A nanobody against a non-specific lipid-transfer protein

The starting design is a 121-residue nanobody set against a largely helical face of its target, a non-specific lipid-transfer protein from Petrosaviidae. All structures and outcomes here come from a structural model: they are plausible predictions that no experiment has checked.

Target sequence: MSCGDAVDALIPCGSYLVGEGAEDPSAQCCASARGLNKMATTLATRRQLCECLKETGPSFGVVPKRAKHLPPFCKLKLDIPVSPNVNCTAIM

Starting design: QVQLQESGGGLVQAGGSLRLSCAASGRGFSSKFFGWYRQAPGKERELVATITNKGNIFYADSVRGRFTIARDNAKNTVYLQMNSLNPEDTAVYYCNAIEFLERTRRIIDYWGQGTQVTVSS

The two are predicted to dock like this:
Amino acid sequence: MSCGDAVDALIPCGSYLVGEGAEDPSAQCCASARGLNKMATTLATRRQLCECLKETGPSFGVVPKRAKHLPPFCKLKLDIPVSPNVNCTAIM
Amino acid sequence: QVQLQESGGGLVQAGGSLRLSCAASGRGFSSKFFGWYRQAPGKERELVATITNKGNIFYADSVRGRFTIARDNAKNTVYLQMNSLNPEDTAVYYCNAIEFLERTRRIIDYWGQGTQVTVSS
């Protein structure tokens, strides 16, 4: 499973994450993003996904407040990093 | 290394169309994500559209329904078809590529030099 696959799973959430449209993620966004739960089954995989996502979020213009809201809203098993400076080795 | 060269910009009247092209050199075209960004004077660069290596596409709301991104892996080229242009689309348009370094879990962003699109009323 690759970093590209992880980012691809979040593409349906793009409008939400960049601050457009509705105040909450769509059902389609959540359904696709829940694929990340299969990738995030261990501490090691959660840290790897953190590294992938912190590298790509700024390029896409992700809004930090929305990145914080999406995982609990969609019932994801991981946090989405909100800056490139996040220490992924510190997450649990 | 990847180099990106945009073309197809120019001056067009409102309601018109333009097609931008981005020629990519180097290895691994089919494995990369590509996107178009734009920057108007006095504004921050904003994402317009992105297309993944699997063909999934994101469009910004401001261009949805009017712009189409496509990739041609045989020609190593990415396109942005822009229809129903209005003056607020005036900007420098940049091609972007993302390479995923799977061993290190890092990315590399590549950027073109940009092509000017000017839409007159």

Residues are numbered sequentially along each chain, without antibody-specific numbering. The binder's CDR1 and CDR2 lie along the target's first helix, from Gly4 to Ser15, while CDR3 reaches Ser2, Cys3 and the helical stretch from Gln48 to Thr56. The binder's Leu47, Thr50 and Ile98 gather around the target's Phe60, and its framework residue Tyr37 hydrogen-bonds to the backbone of the target's Ser59. Every edit is made in the binder, on the running best.

1. What happens with T52R, in CDR2? Prediction: the modelled interaction gets far weaker, and the starting design remains the running best. Thr52 hydrogen-bonds to the target's Asp8 and rests against both Asp8 and Ile11. Arginine could in principle pair with the acid, but the model finds no reliable placement for this design. A site that suits a short threonine probably lacks room for so long a side chain.

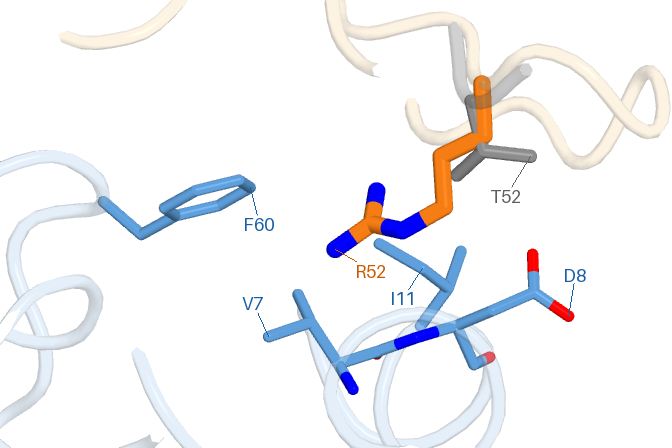
T52R beside target Val7, Asp8, Ile11 and Phe60, with the old side chain gray, the new one orange and the target's residues blue. Throughout, dashed lines are the polar contacts of just the one model drawn; the text goes by what most predictions agree on, which may be fewer bonds.

2. How does F100L, in CDR3, fare? Prediction: this design is far inferior by the score and is set aside. Phe100 covers the target's Cys3, Gly4 and Val7, whereas the leucine version has no dependable pose. Glycine leaves the helix surface open to a flat ring, and the smaller, branched leucine probably cannot cover it as well.

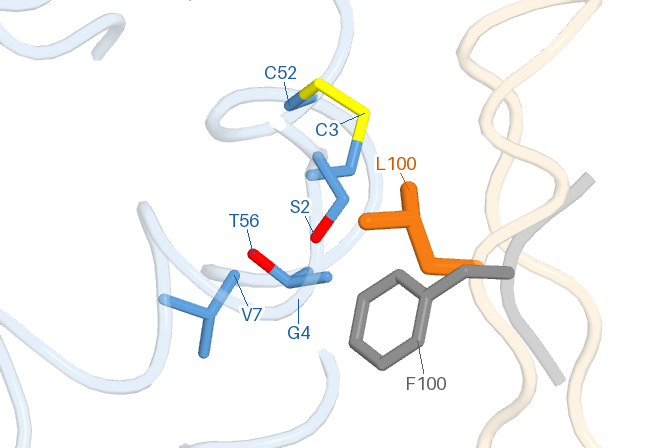
F100L with target Ser2, Cys3, Gly4, Val7, Cys52 and Thr56.

3. What does N56P do in CDR2? Prediction: the modelled interaction weakens sharply, so Asn56 stays. The asparagine touches the target's Asp8 and hydrogen-bonds to it; with proline, the binder cannot be placed with confidence. Proline restricts the backbone and has no amide hydrogen, so it may distort the loop.

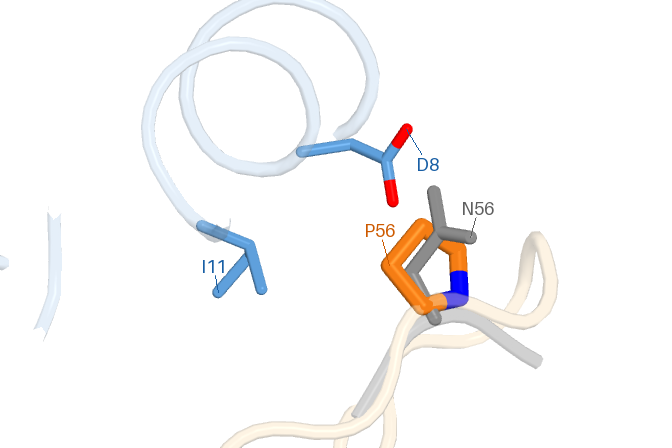
N56P near target Asp8 and Ile11.

4. What follows from R105F, in CDR3? Prediction: the modelled interaction gets stronger, and this design becomes the running best. Arg105 lies against the target's Cys3, Gln48 and Cys52 and hydrogen-bonds to Gln48. Phe105 keeps only the packing on Gln48, and the binder's Phe100 loses touch with the target's Val7. The contacts alone do not explain the gain, though a neutral, less flexible side chain may cost less to settle here.

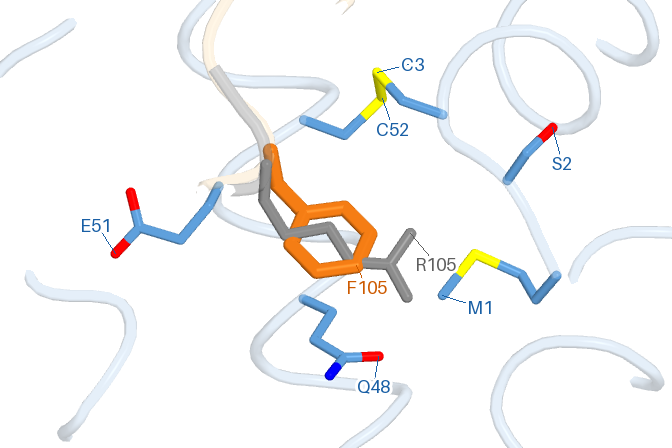
R105F with target Met1, Ser2, Cys3, Gln48, Glu51 and Cys52.

5. Where does K54P, in CDR2, lead? Prediction: to a much weaker modelled interaction, so the running best still carries only R105F. Lys54 forms a salt bridge with the target's Asp5 and leans on Asp8. The proline design yields no trustworthy pose. The edit both removes a charge and constrains the loop, and this result alone cannot separate the two.

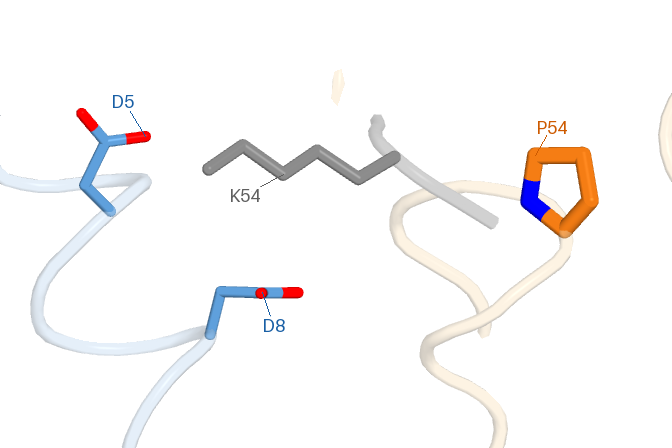
K54P facing target Asp5 and Asp8.

6. What is the effect of I107N, in CDR3? Prediction: the design is inferior by the score and is dropped. Ile107 sits against the target's Glu55 and Thr56. Asn107 still touches Glu55, bonds to it through the backbone and adds a hydrogen bond to Thr56. Nearby, however, the binder's Arg106 loses a salt bridge to Glu55, and its Asp109 loses a hydrogen bond to the target's Ser59. The new polar contacts apparently do not replace isoleucine's nonpolar fit.

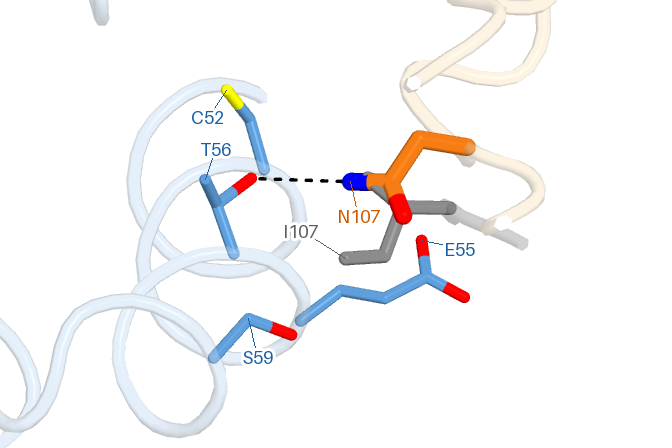
I107N with target Cys52, Glu55, Thr56 and Ser59.

7. And I107K, at the same position? Prediction: the modelled interaction gets weaker, and Ile107 is kept. Like isoleucine, lysine lies against the target's Glu55 and Thr56, but it forms no salt bridge with the glutamate. Hydrogen bonds from the binder's Arg64 and Asp109 to the target's Ser15 and Ser59, respectively, also disappear. A nearby acid evidently does not ensure that a positive charge will help.

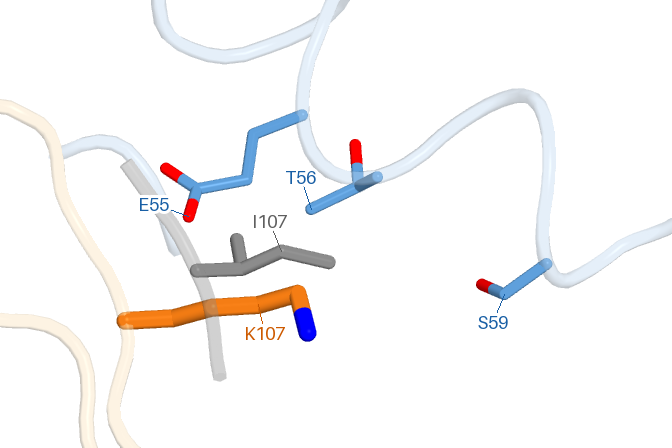
I107K with target Glu55, Thr56 and Ser59.

8. What comes of D109H, in CDR3? Prediction: the modelled interaction is about as strong as before, and the running best keeps Asp109. Both residues hydrogen-bond to the target's Ser59, and histidine also presses against it. A serine hydroxyl can donate or accept a hydrogen bond, which may be why either partner serves.

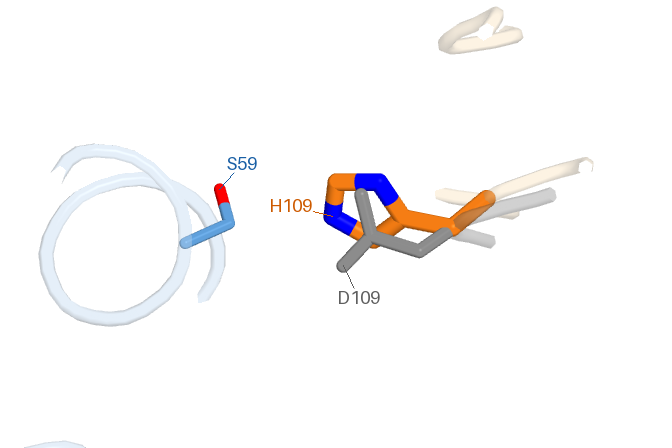
D109H beside target Ser59.

9. How does K54R compare, back in CDR2? Prediction: it is roughly level by the score and is not carried forward. Arginine only grazes the target's Asp5 and Asp8, giving up the salt bridge that Lys54 makes with Asp5. That bridge therefore looks dispensable, at least while a positive charge remains, and proline's effect here may owe more to the backbone.

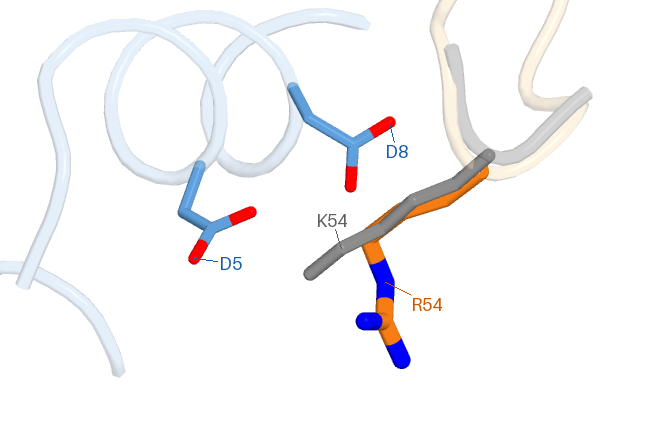
K54R facing target Asp5 and Asp8.

10. What does F33T do in CDR1? Prediction: it weakens the modelled interaction, and Phe33 stays. The ring covers the target's Gly4 and Val7, while threonine loses both contacts and merely brushes the target's Phe60. The binder's Phe100 regains Val7, but the short, polar replacement probably leaves too much of this patch uncovered.

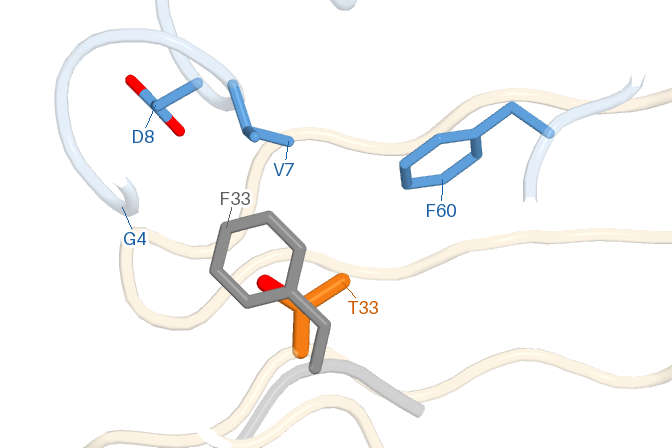
F33T with target Gly4, Val7, Asp8 and Phe60.

11. What about F58R, in CDR2? Prediction: this design is inferior by the score, leaving the running best unchanged. Phe58 lies over the target's Gly14 and Ser15. Arg58 touches Gly14 and Val18 and makes a salt bridge with Glu20. Meanwhile the binder loses Tyr37's hydrogen bond to Ser59, Thr50's packing on Phe60 and Asp61's backbone bond to Glu20. The new ion pair seems to come at the expense of the surrounding fit.

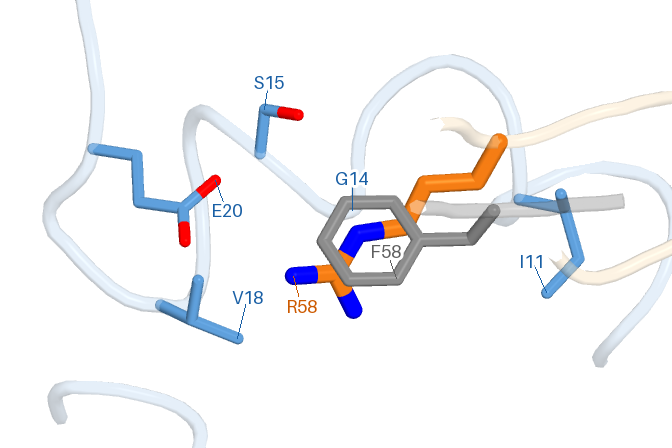
F58R with target Ile11, Gly14, Ser15, Val18 and Glu20.

12. How does I107H, in CDR3, turn out? Prediction: the modelled interaction gets weaker, so isoleucine remains. Histidine scarcely reaches the target's Glu55 and Thr56, against which Ile107 sits closely. The binder also loses Arg106's salt bridge to Glu55 and Arg64's hydrogen bond to Ser15. Taken with asparagine and lysine, this suggests that the site prefers a nonpolar side chain.

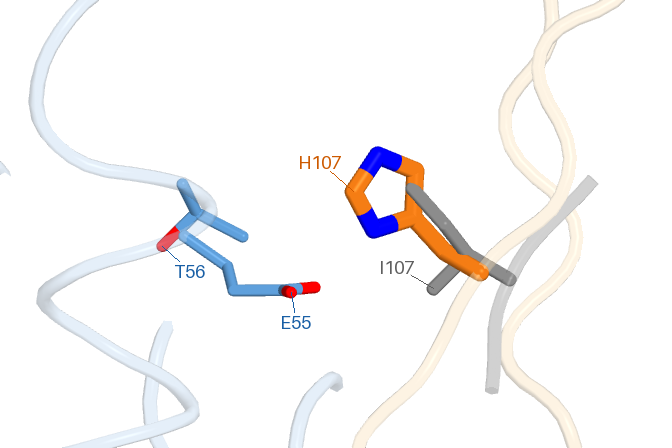
I107H beside target Glu55 and Thr56.

13. What happens with N56D, in CDR2? Prediction: the design is superior by the score and becomes the running best, now R105F+N56D. Asp56 touches the target's Asp8 as asparagine does, but loses the hydrogen bond and brings two negative charges together. These contacts do not account for the gain. They do suggest that proline's effect at this position involves more than a missing hydrogen bond.

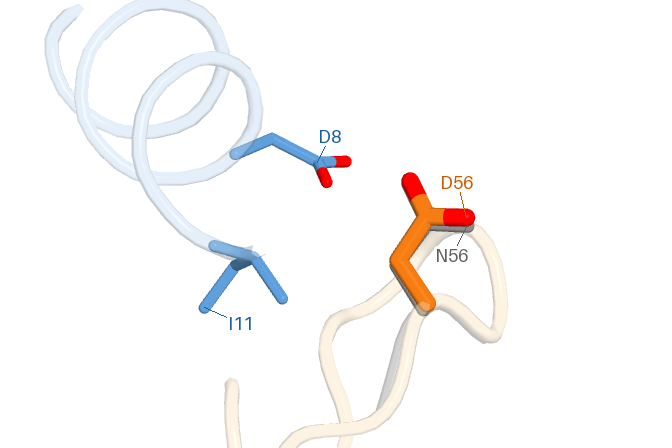
N56D near target Asp8 and Ile11.

14. What does I107V do in CDR3? Prediction: the modelled interaction hardly changes, and the running best retains Ile107. Both side chains rest on the target's Glu55 and Thr56, and both residues now bond to Glu55 through the backbone. The binder's Asp109 loses its hydrogen bond to Ser59 with little net cost. Valine shares isoleucine's branched, nonpolar character, which appears to matter more than the extra carbon.

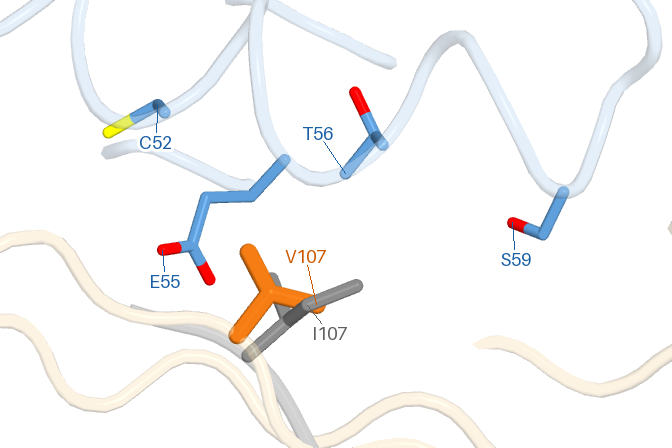
I107V with target Cys52, Glu55, Thr56 and Ser59.

15. How does K54P fare with Asp56 nearby in CDR2? Prediction: it is far inferior by the score, and Lys54 stays. The lysine pairs with the target's Asp5, while the proline design again has no credible pose. Since arginine is tolerated without that salt bridge, a distorted loop is the likelier cause, though the lost charge may contribute.

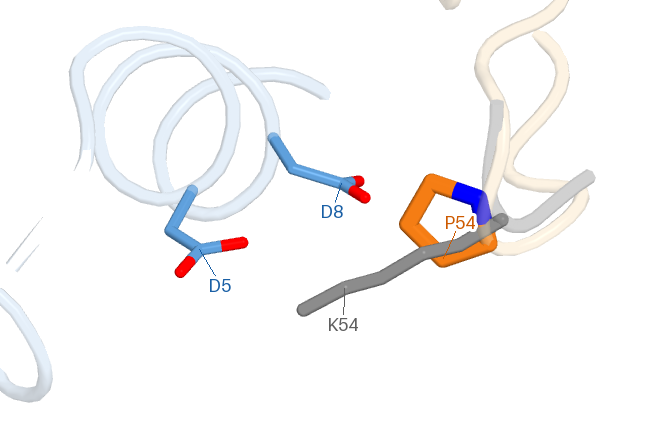
K54P beside target Asp5 and Asp8.

16. What is the effect of E102Y, in CDR3? Prediction: the modelled interaction becomes much weaker, and the edit is discarded. Glu102 touches the target's Ser2 and hydrogen-bonds to the backbone of Cys3; with tyrosine, the binder's position is uncertain. A carboxylate suits the exposed amide groups at the start of a helix, and a bulky, neutral ring probably cannot fill that role.

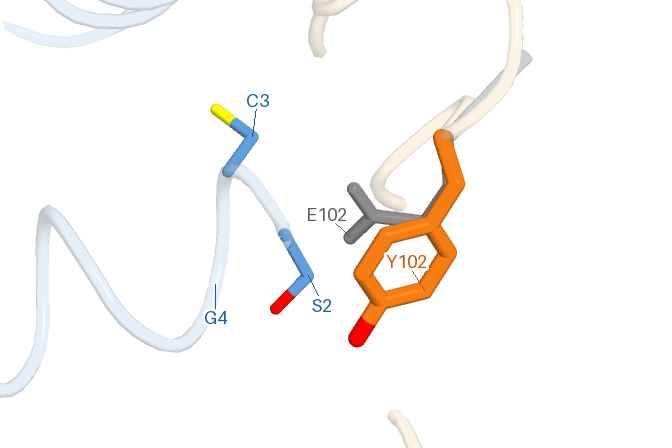
E102Y with target Ser2, Cys3 and Gly4.

The best design overall is R105F+N56D. It is far superior to the start by the score, and its predicted interface carries moderate confidence.

Final design: QVQLQESGGGLVQAGGSLRLSCAASGRGFSSKFFGWYRQAPGKERELVATITNKGDIFYADSVRGRFTIARDNAKNTVYLQMNSLNPEDTAVYYCNAIEFLERTFRIIDYWGQGTQVTVSS

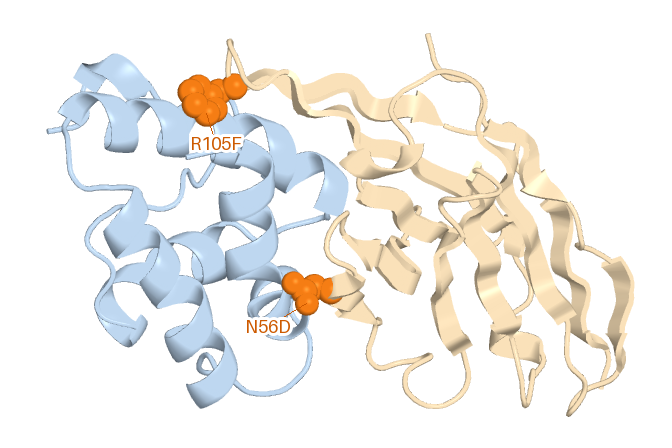
The final complex, with the target pale blue, the binder pale orange and the side chains changed by R105F+N56D as orange spheres.

What does this target want from a binder? The predictions favor aromatic rings along its first helix: the binder's Phe33 and Phe100 around Gly4, and Phe58 over Gly14 and Ser15. They favor a small polar residue at binder position 52 against Asp8, glutamate at 102 against the Cys3 backbone, and isoleucine or valine at 107 against Glu55 and Thr56. Phenylalanine is preferred to arginine at 105, and aspartate to asparagine at 56, for reasons the contacts leave open. Position 54 accepts lysine or arginine, and 109 accepts aspartate or histidine. The binder's Leu47, Thr50 and Ile98 still surround the target's Phe60, though these positions remain untested.

The predictions disfavor proline at binder positions 54 and 56, smaller side chains at 33 and 100, tyrosine at 102 and polar residues at 107. They also caution against adding positive charge simply because the target has an acid nearby: at 52, 58 and 107, it weakens the modelled interaction.